Tuning a nanobody against a DUF1292 domain-containing protein

A lone arginine stands out in an otherwise acidic site on this DUF1292 domain-containing protein from Paenibacillaceae. It sits in a loop leading into a strand, beside helices rich in aspartate and glutamate. All structures and outcomes here are computed predictions, with no experimental check.

Target sequence: MNATILNAKMEHHADSGYVGQVQFTLESHKSTYEITFFSKKGRDWDYSLSFTKESGSEEELLAADALIEEDDELFDQLLDAVEAHMNK

Starting nanobody: EVQLVESGGGTVQPGGSLRLSCEVSGTVSYIRKSGWDRQAPGKQRELVATINRNDNPEYADSVKGRFAISRDKDKNTVYLEMNNLKPEDTAVYYCDVEIRQRVRGSVRTSWGQGTQVTVSS

Numbering is sequential along each chain, with no antibody scheme. The nanobody's CDR3 runs along the target's strand at Trp45 to Tyr47, CDR1 and CDR2 face the helix carrying Asp76, and Asp37, Asp96 and Glu98 pair with the target's Arg43. Every substitution is in the nanobody, and each candidate is compared with the parent sequence, meaning the best so far.

R32G in CDR1 scores far below the parent sequence. Arg32 lies against the target's Leu79 and forms salt bridges with Asp76, Asp80 and Glu83. Glycine has no side chain to cover this stretch of helix, which may be why no reliable complex is predicted.

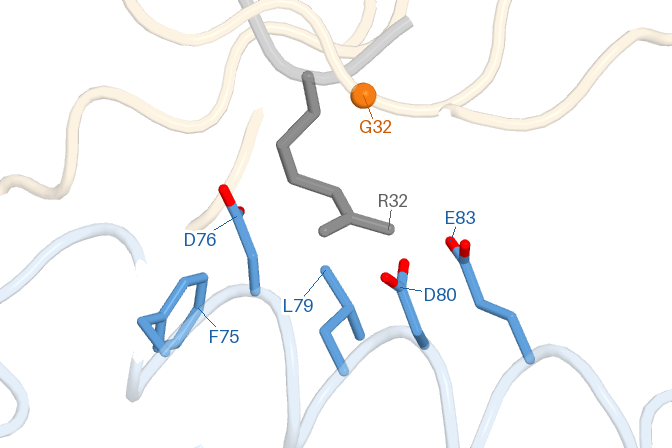
R32G near target Asp76, Asp80 and Glu83, with the old side chain gray, the new one orange and target residues blue. The close-ups each come from a single predicted structure, whose polar contacts are dashed; the discussion ignores those that don't recur across predictions.

G105R in CDR3 is predicted to boost binding and is carried forward. Glycine only grazes the target, whereas arginine rests on Tyr47, forms a backbone hydrogen bond with it, and pairs with Asp65 and Glu69. These gains plausibly outweigh the hydrogen bonds lost at nanobody Ser106 and Thr109.

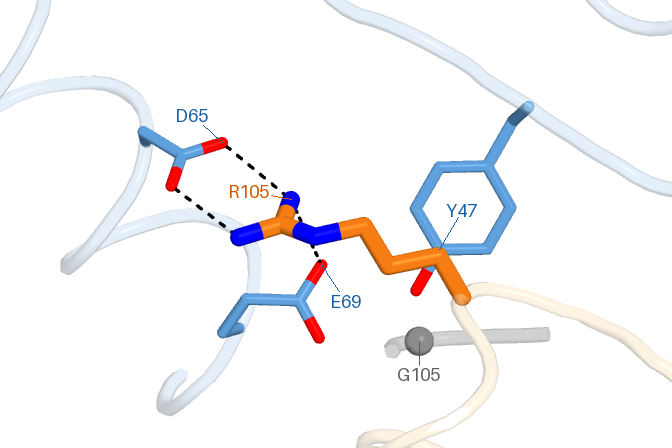
G105R with target Tyr47, Asp65 and Glu69.

With R32Y, the predicted effect is strongly negative. Tyrosine keeps bulk but cannot form the arginine's salt bridges to the target helix, and in this background no dependable pose emerges.

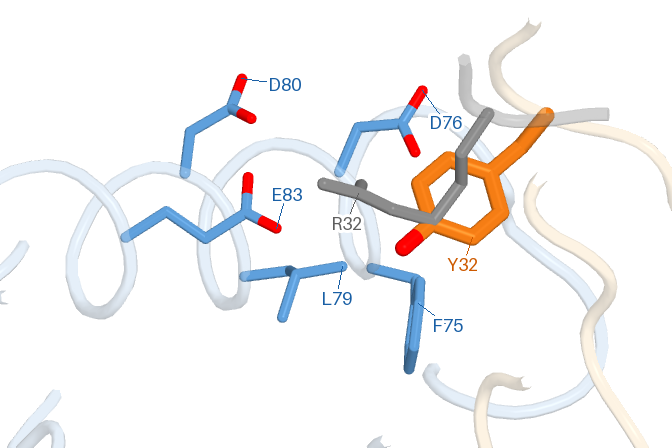
R32Y with target Phe75, Asp76, Leu79, Asp80 and Glu83.

The candidate combining Y30N, R53A, R105I and R108H is far inferior by the score, and its placement is uncertain. It removes an aromatic ring from the target's Asp72 and Asp76, along with arginines paired with Asp76, Asp80, Asp65, Glu69 and Asp46. Lost charge complementarity is a likely cause, though no single substitution can be blamed.

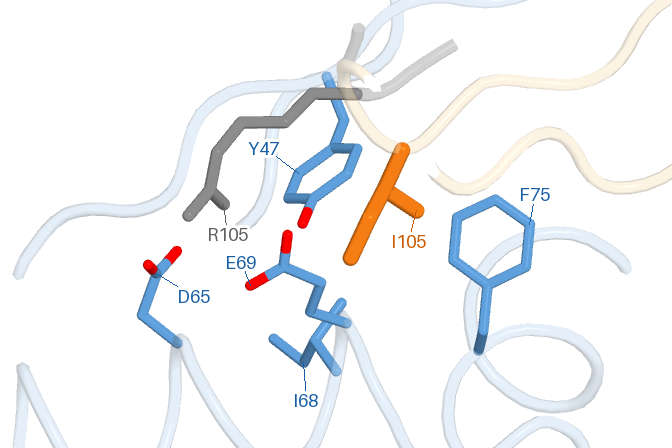
R105I with target Tyr47, Asp65 and Glu69.

R100N in CDR3 is predicted to diminish binding. Arg100 hydrogen bonds to the target's Tyr47 and Ile68 backbone and pairs with Glu69 and Asp72, while asparagine keeps only the contact with Phe75. Nanobody Tyr30 also loses its hold on Asp72 and Asp76, which may contribute.

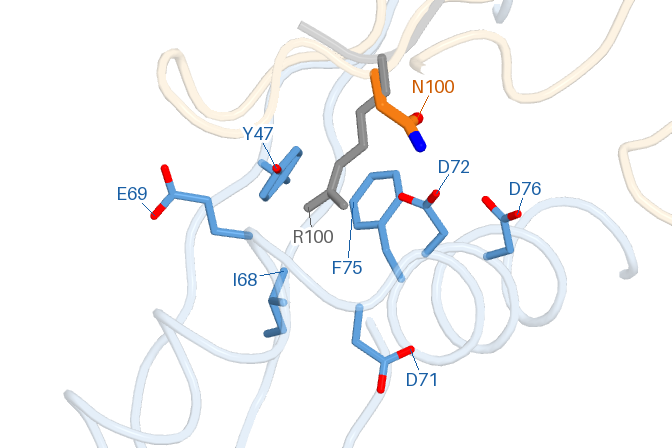
R100N with target Tyr47, Glu69, Asp72 and Phe75.

R100A scores above the parent sequence and replaces it. Alanine also touches only the target's Phe75, but now nanobody Arg102 takes over contacts with Tyr47 and the Ile68 backbone, although Arg105 lets go of Glu69. A small nonpolar residue seems to suit the aromatic ring while leaving room for Arg102.

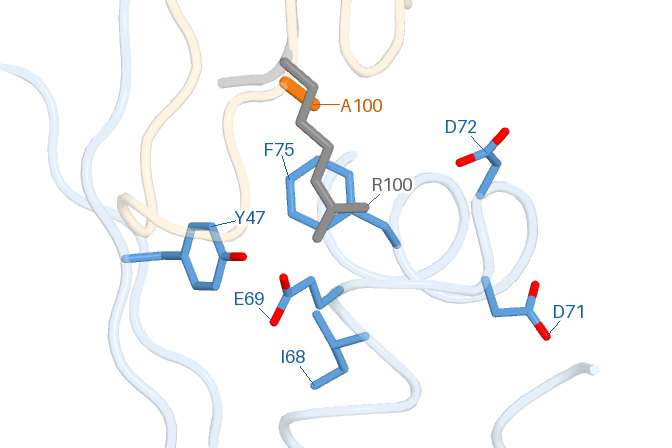
R100A with target Tyr47, Ile68, Asp72 and Phe75.

For R105E, the predicted effect is heavily negative. The arginine's salt bridge to target Asp65 gives way to a negative charge in acidic surroundings. Repulsion would explain the lack of a trustworthy pose.

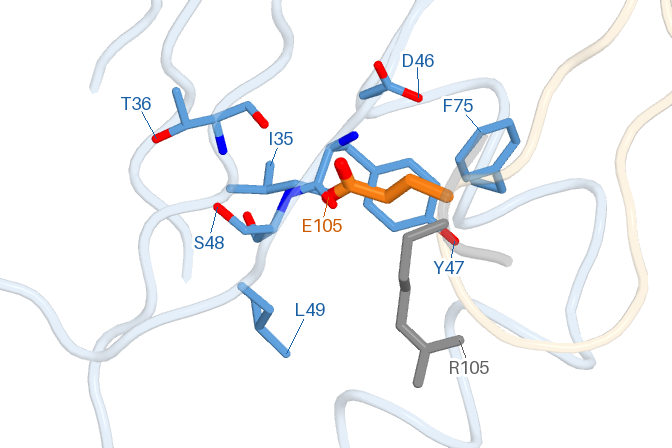
R105E laid onto the earlier design's pose, with target Asp46, Tyr47 and Phe75.

E98Q in CDR3 is superior by the score and is kept. In the parent sequence, Glu98 no longer pairs with the target's Arg43 and sits close to the like-charged Glu83. Neutral glutamine presumably relieves that repulsion, and it hydrogen bonds to the Arg43 backbone.

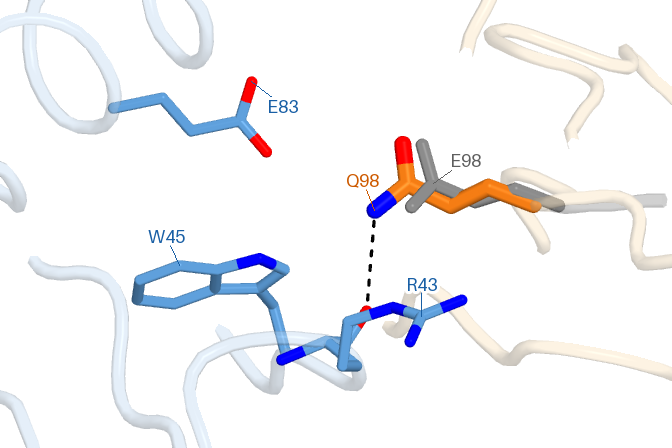
E98Q with target Arg43, Trp45 and Glu83.

Together, R53L, R102D, R105L and R108V are predicted to diminish binding sharply, leaving no credible pose. The arginines pair with target Asp76, Asp72, Asp65 and Asp46, respectively. Hydrophobic replacements cannot do that, and aspartate probably adds repulsion, but the effects cannot be separated.

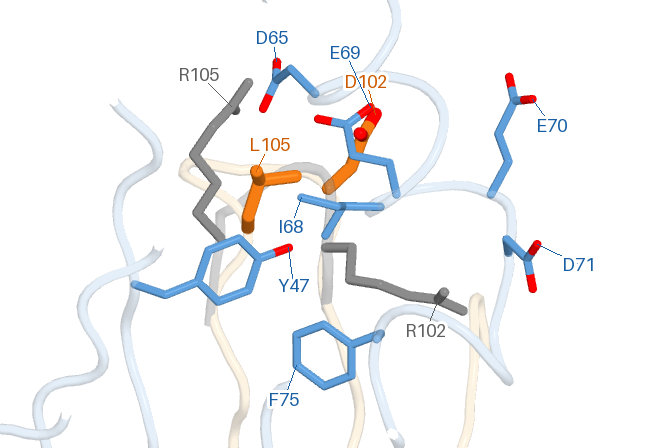
R102D and R105L with target Tyr47, Asp65 and Glu69.

The candidate with Y30N, D96Y, A100M and R108M scores below the parent sequence. Asn30 has no steady target contact, Tyr96 gives up the salt bridge to Arg43, and Met108 loses the bonds to Trp45 and Asp46. Met100 still touches Phe75, but nanobody Arg102 loses contacts with Tyr47, Ile68 and Glu69. Any of these losses could matter.

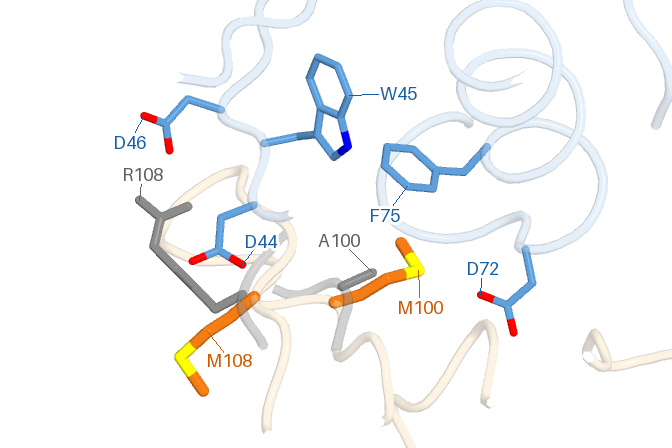
R108M and A100M with target Asp44, Asp46 and Phe75.

V103S in CDR3 leaves the score about level. Valine rests against the target's Glu69 and serine only brushes it, so this contact appears to contribute little. The parent sequence stays.

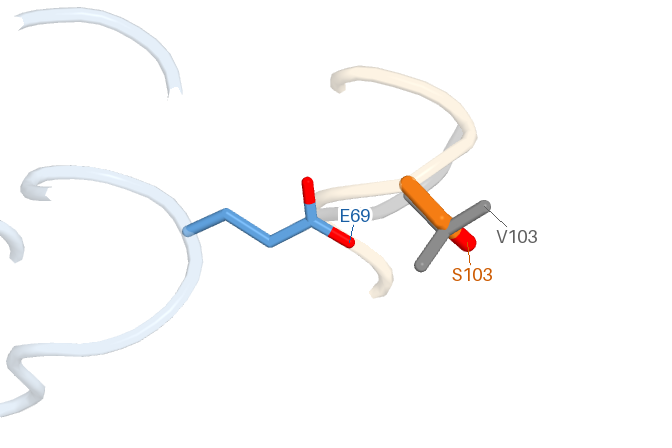
V103S beside target Glu69.

Combining Y30L, R102N, V103I and V107K gives a strongly negative predicted effect and no reliable complex. Leucine cannot make Tyr30's hydrogen bond to target Asp76, asparagine cannot form a salt bridge with Asp72, and lysine brings charge to where valine nestles against Trp45 and Phe75. Each is a plausible cost, but none is isolated here.

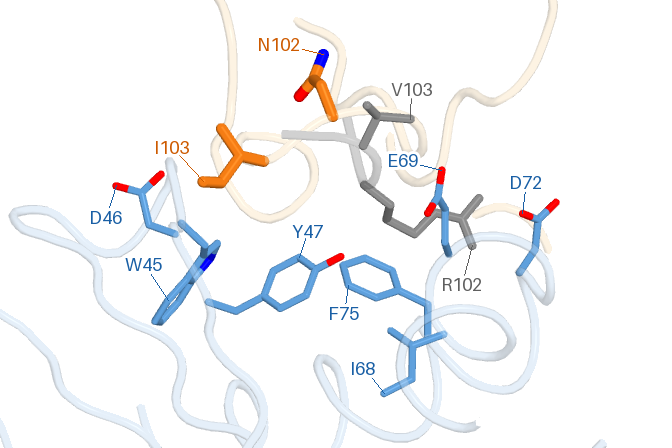
R102N and V103I laid onto the earlier design's pose, with target Tyr47, Glu69 and Asp72.

R108W in CDR3 is inferior by the score. Arginine lies along the target's Asp44, hydrogen bonds to the Trp45 backbone and pairs with Asp46, whereas tryptophan just skims Asp44. Bulk seems a poor substitute for charge on this acidic edge.

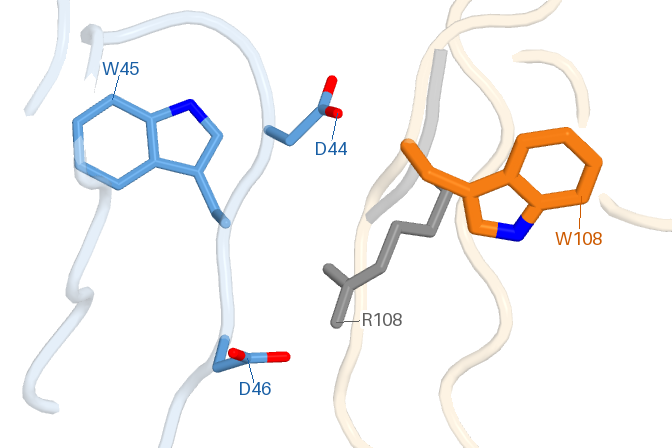
R108W with target Asp44, Trp45 and Asp46.

R32S is predicted to diminish binding greatly. Arginine spans the target helix from Phe75 to Glu83, while serine hardly reaches Asp76 and Leu79. It is probably too short for the job.

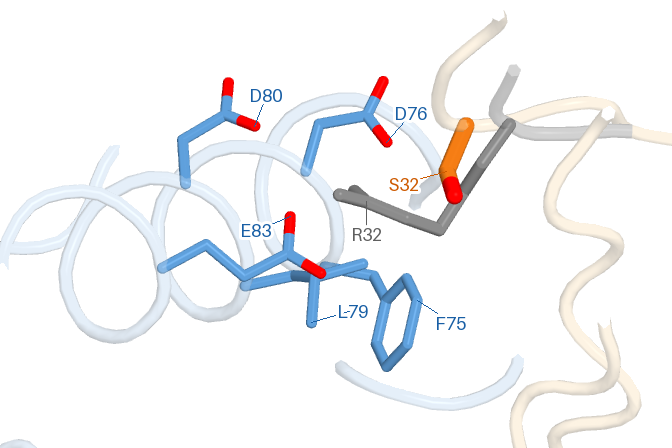
R32S with target Asp76, Leu79, Asp80 and Glu83.

V103A makes no real difference to the score and is not kept. Like serine, alanine loosens the contact with target Glu69 at little apparent cost.

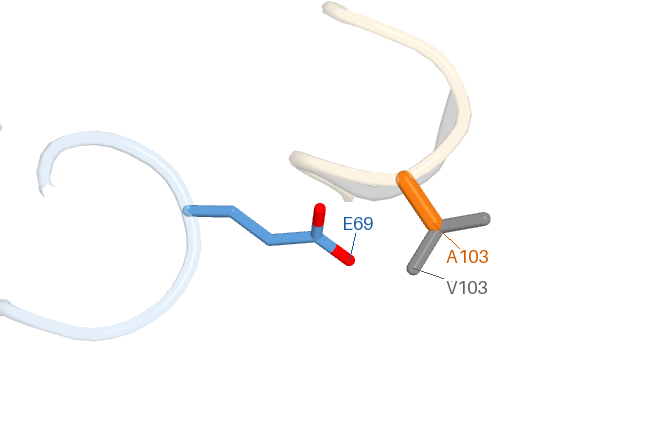
V103A beside target Glu69.

The candidate carrying R32Y, R53S, N54K and Q98R is predicted to boost binding and becomes the parent sequence. Tyr32 lies across the target's Phe75, Asp76 and Leu79 and hydrogen bonds to Asp80 and Glu83. In CDR2, Ser53 trades a salt bridge with Asp76 for a hydrogen bond, and Lys54, like the asparagine before it, makes no lasting contact. Arg98 pairs with Glu83, despite lying against the like-charged Arg43. Since R32Y alone scores poorly in an earlier background, its value seems to depend on context. Perhaps Arg98 supplies the charge that position 32 gives up, but no substitution can take sole credit.

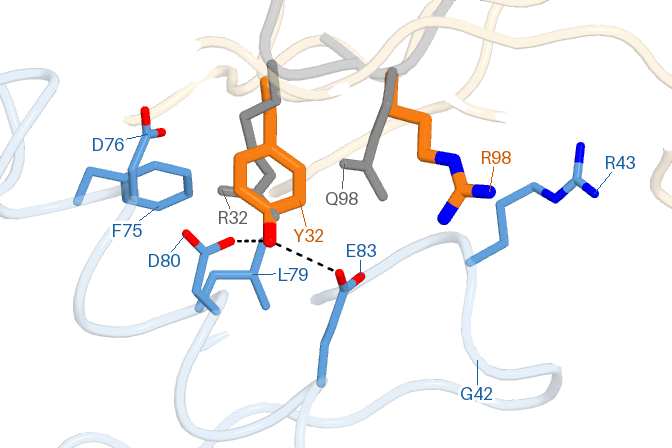
R32Y and Q98R with target Arg43, Leu79, Asp80 and Glu83.

Y32T scores below this parent sequence. Of tyrosine's broad footprint on the target, threonine retains only Phe75, and nanobody Lys33 loses its salt bridge to Glu83. Reach again appears to matter here.

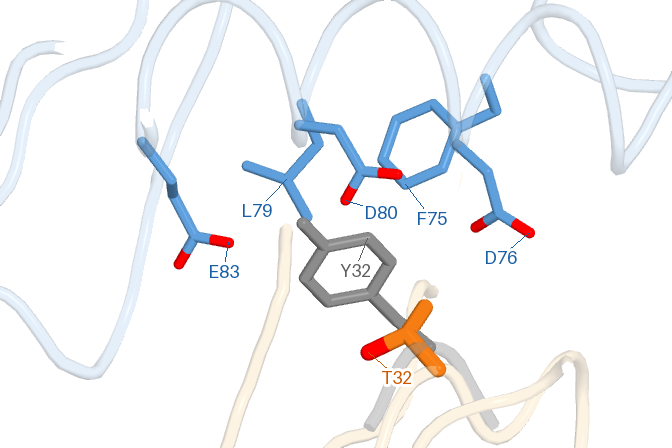
Y32T with target Phe75, Leu79, Asp80 and Glu83.

With S106N in CDR3, the predicted effect is roughly neutral. Serine only grazes the target strand, while asparagine settles against Asp46. The extra contact brings no clear gain, so serine stays.

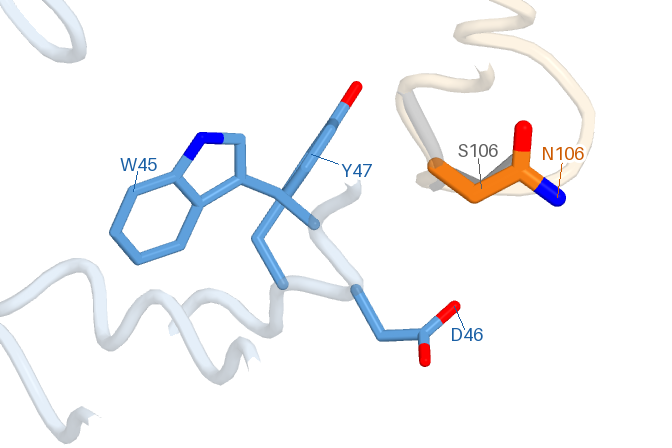
S106N with target Trp45, Asp46 and Tyr47.

The best design carries R32Y, R53S, N54K, E98R, R100A and G105R relative to the start. It scores far above the starting nanobody, and its interface is predicted with confidence.

Final sequence: EVQLVESGGGTVQPGGSLRLSCEVSGTVSYIYKSGWDRQAPGKQRELVATINSKDNPEYADSVKGRFAISRDKDKNTVYLEMNNLKPEDTAVYYCDVRIAQRVRRSVRTSWGQGTQVTVSS

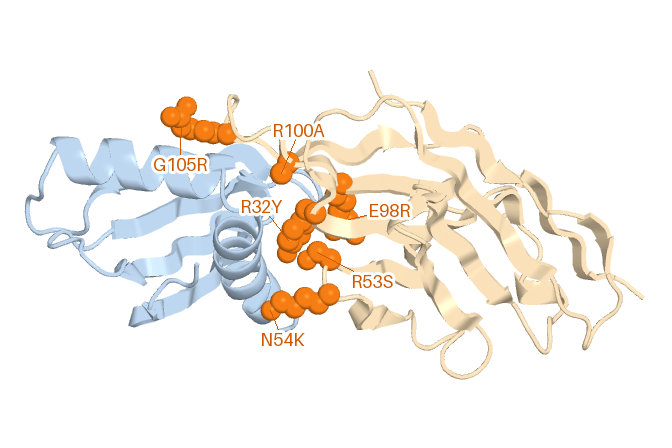
The whole final complex, with the target pale blue, the nanobody pale orange and side chains that differ from the start as orange spheres.

For this target, the predictions favor a CDR3 that makes backbone hydrogen bonds to Trp45 and Tyr47 and directs arginines at the surrounding acids: Arg105 to Asp65, Arg108 to Asp46 and Arg102 to Asp72. Single substitutions support the first two, while Arg102 is changed only in combinations. Against the target's Phe75, they favor compact nonpolar side chains, namely Ala100 and Val107. The nanobody's Asp37 and Asp96 balance the target's lone Arg43.

Along the target helix, the favored arrangement puts Tyr30 against Asp72 and Asp76 and a long, hydrogen-bonding side chain at nanobody position 32. That can be arginine, or tyrosine when accompanied by Ser53, Lys54 and Arg98. Positions 103 and 106 tolerate the modest changes tried. The predictions argue against short residues at 32, asparagine at 100, glutamate at 98 or 105, tryptophan at 108, and stripping several acid-facing arginines at once.